# Designing a nanobody against a polyketide cyclase: which changes helped, and why

The most distinctive feature of this site is an aspartate in a short loop, with a lysine two positions further along and two tryptophans nearby. Around them lie helices whose exposed faces mix greasy and polar side chains. A binder here has to satisfy a charged, hydrogen-bonding spot and cover hydrophobic surface at the same time.

The target is a polyketide cyclase from Bacteroidota, and the sequence shown may be just one domain of it. The binder is a nanobody, a single antibody domain that makes most of its contacts through three loops, CDR1 to CDR3. Every structure and every outcome below came out of a computer model; nothing was measured at the bench.

Target sequence: MAFQISTSILINAPREKVWAIFSDFKAYPNWNPFIRSITGDLAVNKKFKAEIGTMKFSPTLKVFETNSELTWQGRLLFPGIFDGKHTFLLLENELGGTTFIQKEEFRGMLVPFLKKKLRTEIVAGFEDMNKKMKELVEQSEGK

Starting nanobody: QVQLVESGGGLVQPGRSLRLSCAASGYAVSDGLSAWYRQAPGKQRELVASINSNGSIYYADSVKGRFTISRDNGKNTVYLQMNSLKPEDTAVYYCNVGLHEYWGQGTQVTVSS

In silico complex, binder last:
């Protein structure tokens, strides 16, 4: 069973500027209201550590394409019970801005029982991060 | 307490180069995004270049190919190498760390013949 959440936000900046803030994982505890930390070596097919909300994970990095995509996959419980694949996409638009997309694919036997809760709580977290990303990237002065 | 001290500004002729330095104390430049901003008289402060803790770099279109941002973690210092300077580069240049939280006092760059 699979269930998918997707959010997006328009950020009025080129992908390089968005990526510079997005990929600055050491700064996440200072600003990111959803992903509290990302630590460890971020190499494709290696595990790293992430703290999202109050939960801690050791997901595996699947895609790391500068200015374009970061994707990881993690187990929330046991294999096949509740798993997640999280994708960040930066898409360039014709106005020189960026569409910042967060997707999550939930899979496993518990997904049908958790659908409503997952949609409500995770969408809120994605949107909180999306709004803060937009604010930080679009700030032209630092005060 | 966090302090940033910019240096390396001055008066130069068009086409010349300057290297700005931002020495930080109380904040490790390896811990986050460092940026150079500039503000010309009567204009808003603008982002010129940034480098994050992973080495990802951004340049404004007006300086691409002429300016280079770099960082020396051992000296806790961020640099801006400014080549092929133009009169429109005239401004006070500010160092910023901590995602807009900490600022230096600025260093004047004047490009005039």
């Amino acid at each position: 069973m699979a269930f998918q959440i997707s959010t997006s936000i328009l950020i009025n900046a080129p992908r390089e500027k968005v990526w510079a803030i997005f990929s600055d994982f050491k700064a996440y505890p200072n600003w990111n209201p959803f992903i509290r930390s990302i630590t460890g070596d971020l190499a494709v097919n290696k595990k790293f550590k992430a703290e999202i909300g109050t939960m801690k994970f050791s997901p595996t990095l699947k895609v790391f394409e500068t200015n374009s995509e970061l994707t990881w996959q993690g187990r929330l419980l046991f294999p096949g019970i509740f798993d997640g694949k999280h994708t960040f996409l930066l898409l360039e638009n014709e106005l020189g801005g960026t569409t910042f997309i967060q997707k999550e694919e939930f899979r496993g036997m518990l997904v049908p029982f958790l659908k409503k809760k997952l949609r409500t709580e995770i969408v809120a977290g994605f949107e909180d991060m999306n709004k803060k990303m937009k604010e930080l990237v679009e700030q032209s002065e630092g005060k | 307490q966090v302090q940033l001290v910019e240096s390396g500004g001055g008066l130069v002729q068009p086409g010349r180069s300057l290297r700005l330095s931002c020495a930080a104390s109380g904040y490790a430049v390896s811990d986050g995004l460092s940026a150079w901003y500039r503000q010309a008289p009567g204009k808003q402060r603008e982002l010129v270049a940034s480098i994050n803790s992973n080495g990802s770099i951004y340049y404004a279109d007006s300086v691409k190919g002429r300016f280079t941002i770099s960082r020396d973690n051992g000296k806790n210092t961020v640099y801006l190498q400014m080549n092929s300077l133009k009169p429109e580069d005239t401004a006070v240049y500010y160092c910023n760390v901590g995602l807009h939280e900490y600022w230096g006092q600025g260093t004047q760059v004047t490009v005039s013949s």

Residues are numbered straight along each chain, not by an antibody scheme. The aspartate is D24, the lysine K26, and the tryptophans W19 and W31.

In the starting model, the nanobody's CDR1 residue L33 lay against the target's A20 and I21, and its backbone hydrogen-bonded to D24. In CDR2, N52 and S53 hydrogen-bonded around A20, S23 and D24, N54 bonded to the backbone of S23, and Y58 covered E16 and K17. In CDR3, L99 sat against W31 and H100 against Q139. Each variant below changes the running best at that point, starting from this design.

## L33F, N52G, S53A

This variant changed L33 in CDR1 and N52 and S53 in CDR2. The result was a large predicted loss, so the starting design remained the running best. Before the changes, L33 covered A20 and I21, the N52 side chain hydrogen-bonded to S23 and to the backbone of A20, and S53 bonded to D24 and touched K26. The model could not place the variant reliably, so its new contacts are unknown. One likely factor is that glycine and alanine cannot make the side-chain hydrogen bonds of N52 and S53, though L33F may have contributed too.

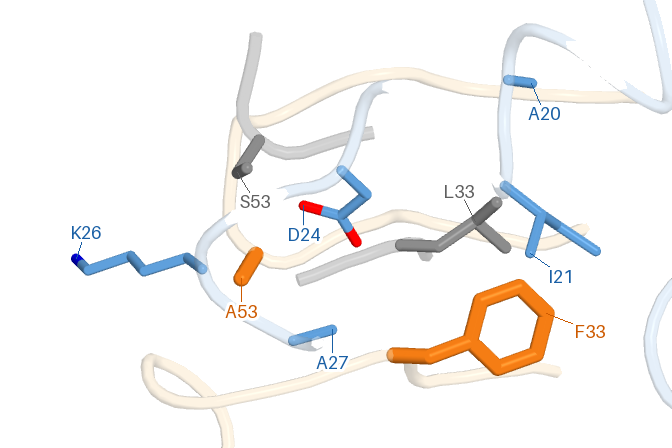
Close-up of L33F and S53A near the target's A20, I21, D24, K26 and A27, with the old side chains gray, the new ones orange and the target blue. Dashes in these pictures mark polar contacts in a single prediction; the text follows the consensus of the predictions, so the two can differ.

## S50A, S53E, L99R

Here two CDR2 serines and the CDR3 leucine changed together. The variant is predicted to bind much more weakly, and the starting design was kept. S50 had only grazed A20, while S53 hydrogen-bonded to D24 and L99 rested on W31. No dependable placement emerged for the new side chains. S53E puts a negative charge where the serine had met the negative D24, so repulsion is a reasonable suspicion, but the three changes cannot be separated.

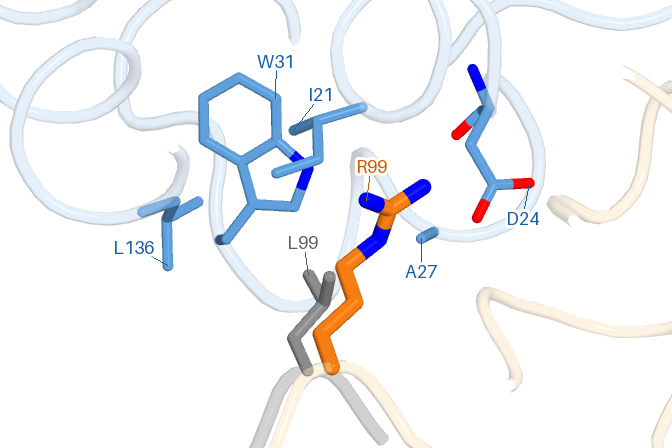
Close-up of L99R, laid onto the earlier design's pose, with the target's I21, D24, A27, W31 and L136.

## L33I, H100P

This pair joined a subtle change in CDR1 to a drastic one in CDR3. Again there was a large predicted loss, and the running best did not move. L33 had been in contact with A20 and I21, with its backbone bonded to D24; H100 had been in contact with Q139. The variant's own contacts could not be resolved. Proline lacks histidine's polar ring, which may matter beside Q139. Isoleucine is as greasy as leucine and similar in size, so the contacts do not show whether L33I did any harm.

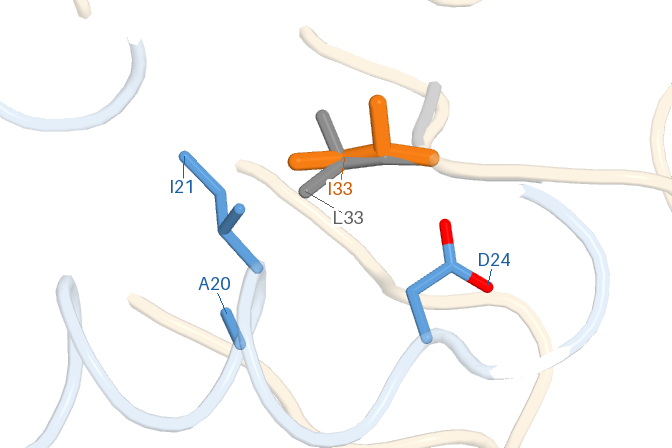
Close-up of L33I, laid onto the earlier design's pose, with the target's A20, I21 and D24.

## N54G, S56L

Both changes fell in CDR2. Together they brought a predicted gain, and this variant became the running best. The side chain of N54 had hydrogen-bonded to the backbone of S23; glycine has no side chain, and G54 held no lasting contact with the target. S56 had only brushed W19, A20 and S23, whereas L56 settled against W19. A plausible reading is that greasy contact with the tryptophan more than repaid the lost hydrogen bond, but the two changes were never tested apart.

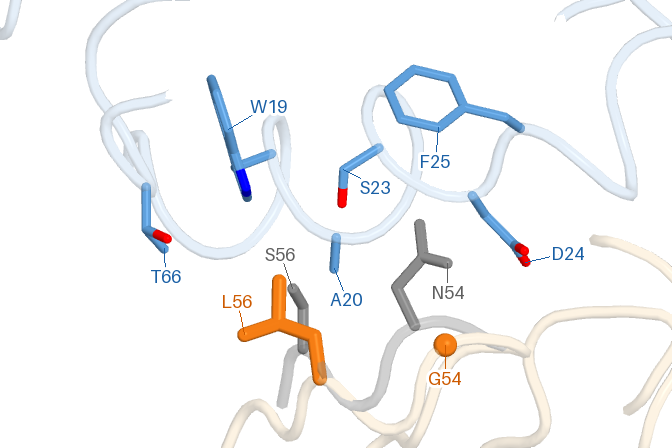
Close-up of N54G and S56L with the target's W19, A20, S23, D24, F25 and T66.

## Y58E

A single change at the end of CDR2 replaced tyrosine with glutamate. It is predicted to bind far more weakly, so the design with G54 and L56 stayed in place. Y58 had been lying over E16 and K17, and the model gave no trustworthy position for its replacement. As the only change, Y58E carries the loss itself. Glutamate has no aromatic ring to cover those two residues, which probably counts for more than any attraction to K17.

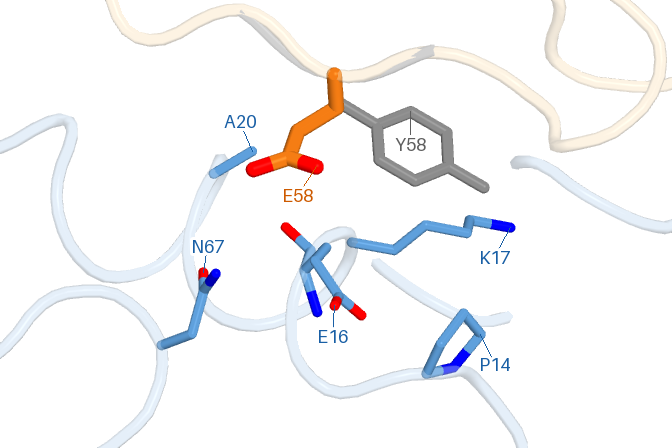
Close-up of Y58E, laid onto the earlier design's pose, with the target's P14, E16, K17, A20 and N67.

## H100T

This variant made one change in CDR3, histidine to threonine. The predicted loss was large, and the running best was retained. In that design the H100 side chain hydrogen-bonded to the backbone of L136 and rested against Q139 and S140. Where T100 would sit is uncertain. Threonine can also hydrogen-bond, so polarity alone does not account for the result; its smaller size may leave it unable to cover the same ground.

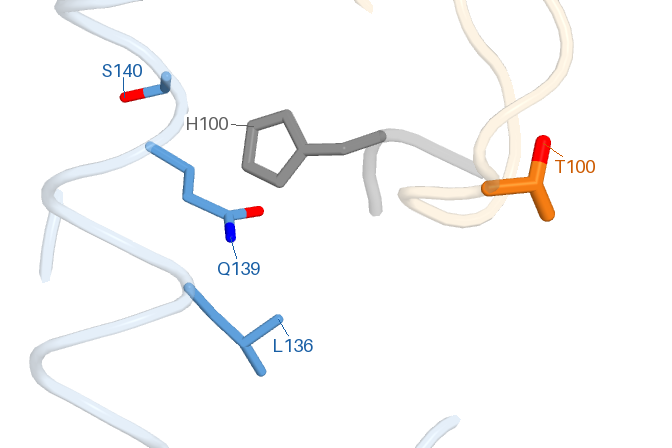
Close-up of H100T, laid onto the earlier design's pose, with the target's L136, Q139 and S140.

## D31N, L33F

Two CDR1 residues changed here. The outcome was another steep predicted loss, and the running best carried on unchanged. D31 had formed a salt bridge with K26, while L33 covered A20 and bonded to D24 through its backbone. The model was not confident of the contacts that replaced them. Asparagine is neutral and cannot form that salt bridge, which offers one likely reason, although L33F came along with it.

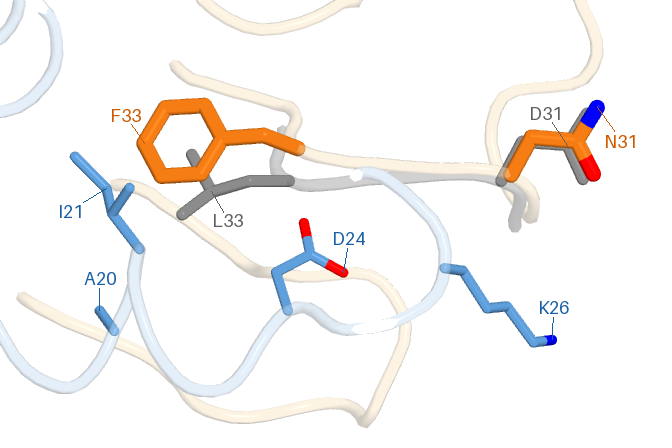
Close-up of D31N and L33F with the target's A20, I21, D24 and K26.

## L33Q, G98F

This variant paired a polar residue in CDR1 with a large aromatic one in CDR3. It is predicted to bind much more weakly than the running best, which was therefore kept. L33 had been resting on A20, but G98 had no lasting contact with the target. The new arrangement could not be modelled with confidence. Glutamine is a poorer match than leucine for the small, greasy A20. What F98 contributed cannot be read from the contacts.

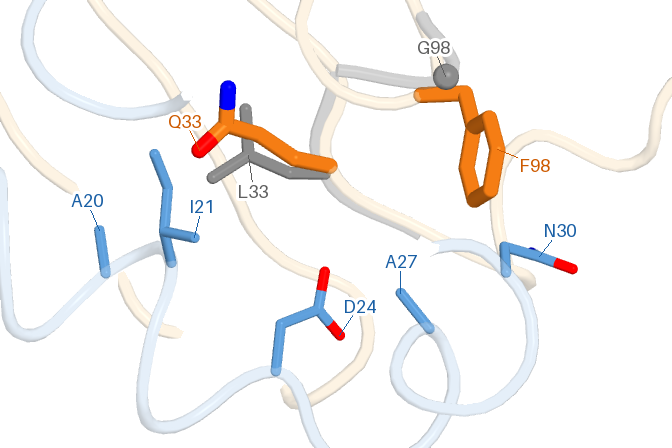
Close-up of L33Q and G98F, laid onto the earlier design's pose, with the target's A20, I21, D24, A27 and N30.

## G54R

The CDR2 glycine introduced earlier now became arginine. This gave a predicted gain, and the variant took over as the running best. G54 had made no lasting contact, while R54 lay against F25 and F64. Since nothing else changed, the improvement belongs to this position. Arginine's long side chain can probably reach the two phenylalanines, and its positive charge can sit favorably against aromatic rings.

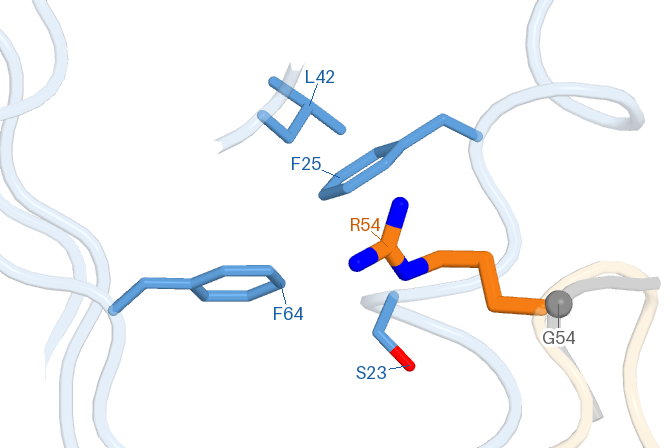
Close-up of G54R with the target's S23, F25, L42 and F64.

## S53T, H100Q

One CDR2 and one CDR3 residue changed, each to another polar residue. Even so, the predicted loss was large, and the design with R54 remained the running best. S53 had hydrogen-bonded to D24 through both backbone and side chain and touched K26; H100 had bonded to the backbone of L136 and covered Q139. The variant's contacts stayed unresolved. Both new residues can hydrogen-bond, so a simple loss of polarity does not explain this. Threonine's extra bulk beside D24 may be part of it.

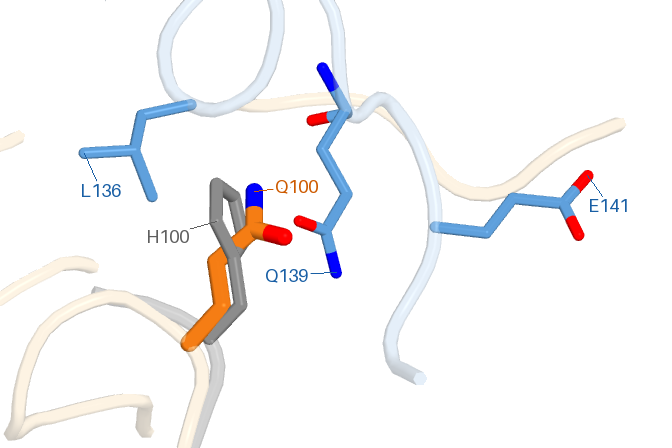
Close-up of H100Q, laid onto the earlier design's pose, with the target's L136, Q139 and E141.

## A28T, G32S, L99Y

Two CDR1 positions and one in CDR3 changed together. The variant is predicted to bind more tightly, and it became the running best. T28, like A28, had no lasting contact. S32 touched D24 and A27 only lightly, where G32 had grazed D24 alone. The clearest difference was at position 99: L99 had covered I21, W31 and L136, and Y99 kept all three, added A27 and D24, and hydrogen-bonded to D24. Tyrosine's mix of aromatic ring and polar hydroxyl may suit this mixed surface, but the gain belongs to the trio.

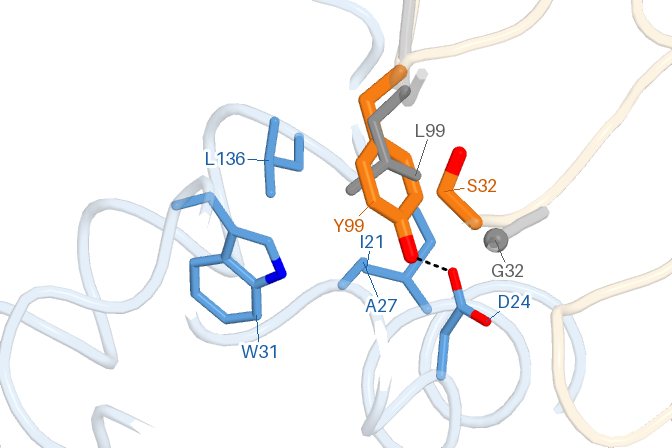
Close-up of G32S and L99Y with the target's I21, D24, A27, W31 and L136.

## S30F, S32R, Y58Q

This variant put larger side chains at two CDR1 serines and removed the CDR2 tyrosine. It met a large predicted loss, leaving the running best as it was. S30 had barely met K26, and S32 had made only light contact with D24 and A27, but Y58 covered E16 and K17. The model reached no settled view of the new contacts. Losing tyrosine's ring from that patch is a likely contributor, as glutamine has none, though the other two changes may also have hurt.

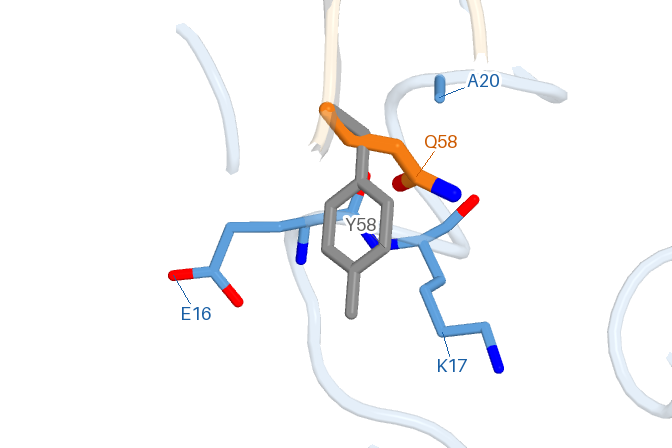
Close-up of Y58Q, laid onto the earlier design's pose, with the target's E16, K17 and A20.

## L33H, H100S

Here CDR1 gained a histidine and CDR3 lost one. The variant is predicted to bind far more weakly, and the running best held its place. L33 had covered A20, and H100 had bonded to the backbone of L136 while resting on Q139. Neither replacement could be positioned with confidence. Serine is much smaller than histidine and probably covers less of Q139, but this pairing cannot say which change cost more.

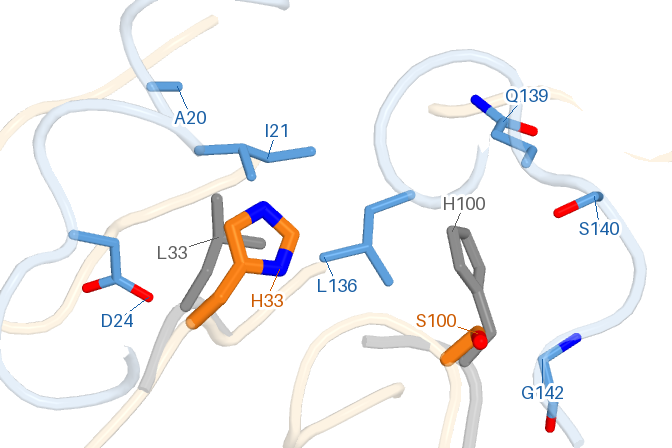
Close-up of L33H and H100S, laid onto the earlier design's pose, with the target's A20, I21, D24, L136, Q139, S140 and G142.

## S53W, R54I

Two neighboring CDR2 residues changed. A large predicted loss followed, and the running best was not replaced. S53 had been hydrogen-bonded to D24 and in contact with K26, and R54 had been lying on F25 and F64. No convincing pose was found for W53 or I54. Tryptophan is far bulkier than serine and may not fit so close to D24. Isoleucine is also shorter than arginine and uncharged, so either change could be responsible.

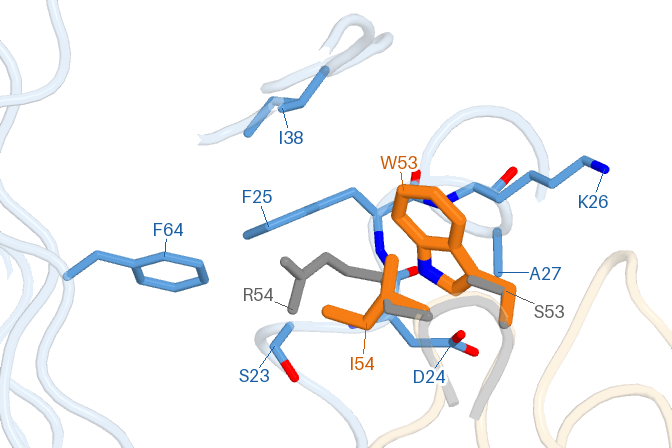
Close-up of S53W and R54I, laid onto the earlier design's pose, with the target's S23, D24, F25, K26, A27, I38 and F64.

## L33H

This variant tested the CDR1 histidine alone. The predicted loss was again large, and the running best stood. L33 had covered A20, with its backbone bonded to D24, and the model could not say reliably what H33 did instead. With no other change present, the loss traces to this position. Histidine is more polar than leucine, which probably makes it a poorer partner for A20.

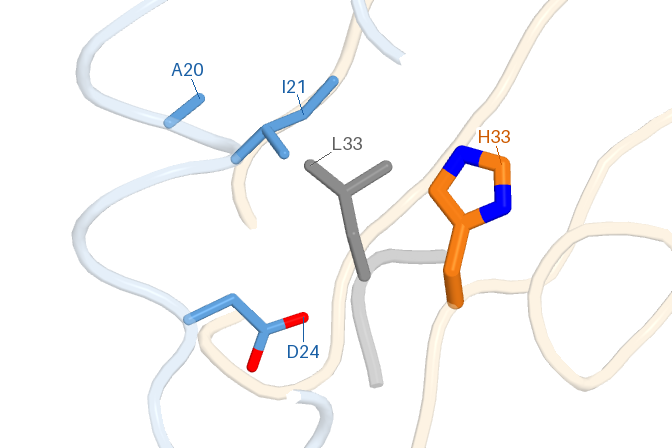
Close-up of L33H with the target's A20, I21 and D24.

## D31E, S53G

One CDR1 and one CDR2 residue changed. The variant showed a large predicted loss, so the running best was kept. D31 had formed a salt bridge with K26, and S53 had hydrogen-bonded to D24 and touched K26. The replacements had no reliable modelled position. Glycine lacks the serine hydroxyl, a likely cost beside D24. Glutamate keeps the negative charge, so the contacts do not show whether its extra length mattered.

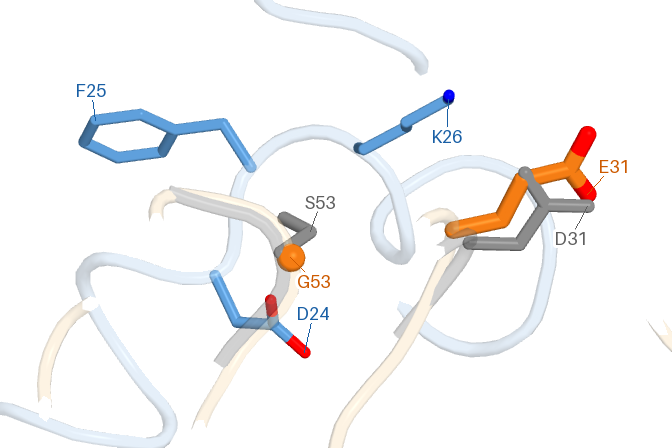
Close-up of D31E and S53G, laid onto the earlier design's pose, with the target's D24, F25 and K26.

## The overall best design

The best design overall was the one reached with A28T, G32S and L99Y, which also carries R54 and L56. It is predicted to bind far more tightly than the starting nanobody, and its modelled interface is confident.

Final nanobody: QVQLVESGGGLVQPGRSLRLSCAASGYTVSDSLSAWYRQAPGKQRELVASINSRGLIYYADSVKGRFTISRDNGKNTVYLQMNSLKPEDTAVYYCNVGYHEYWGQGTQVTVSS

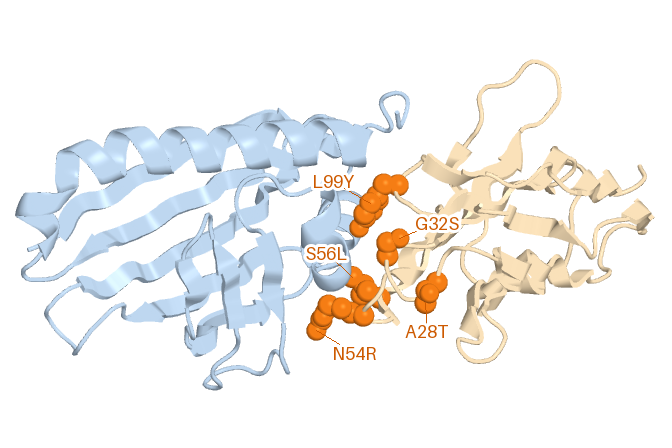
The whole final complex, with the target pale blue, the binder pale orange and the side chains that differ from the start shown as orange spheres.

## What this target wants from a binder

The predictions favor a binder that holds the D24 and K26 region with small or charged polar groups and covers the surrounding surface with well-matched larger side chains.

At position 33 they favor leucine against A20. Phenylalanine, isoleucine, glutamine and histidine all appeared in variants with large predicted losses, though only histidine was tested alone. Position 58 favors tyrosine over E16 and K17: glutamate alone was costly, and glutamine fared badly in company. Position 100 favors histidine, beside Q139 and the backbone of L136. Threonine alone was costly there, and proline, glutamine and serine did no better within pairs.

Serine at 53 looks well suited to D24. Smaller, larger and charged replacements all came with losses, but never on their own, so that lesson is less certain. The same caution covers D31, which pairs with K26, and N52, which hydrogen-bonds near A20 and S23.

The gains came from positions that had been underused or could do more. Arginine at 54, reaching F25 and F64, has the clearest support, because it improved on glycine by itself. Leucine at 56 against W19, and tyrosine at 99 against W31, I21 and D24, are promising, but each arrived with other changes.

The predictions advise against disturbing L33, Y58 or H100, and against trading S53 for something bulky or for a residue without its hydroxyl. They favor looking for improvement where a side chain makes little contact and a greasy or aromatic target residue lies within reach.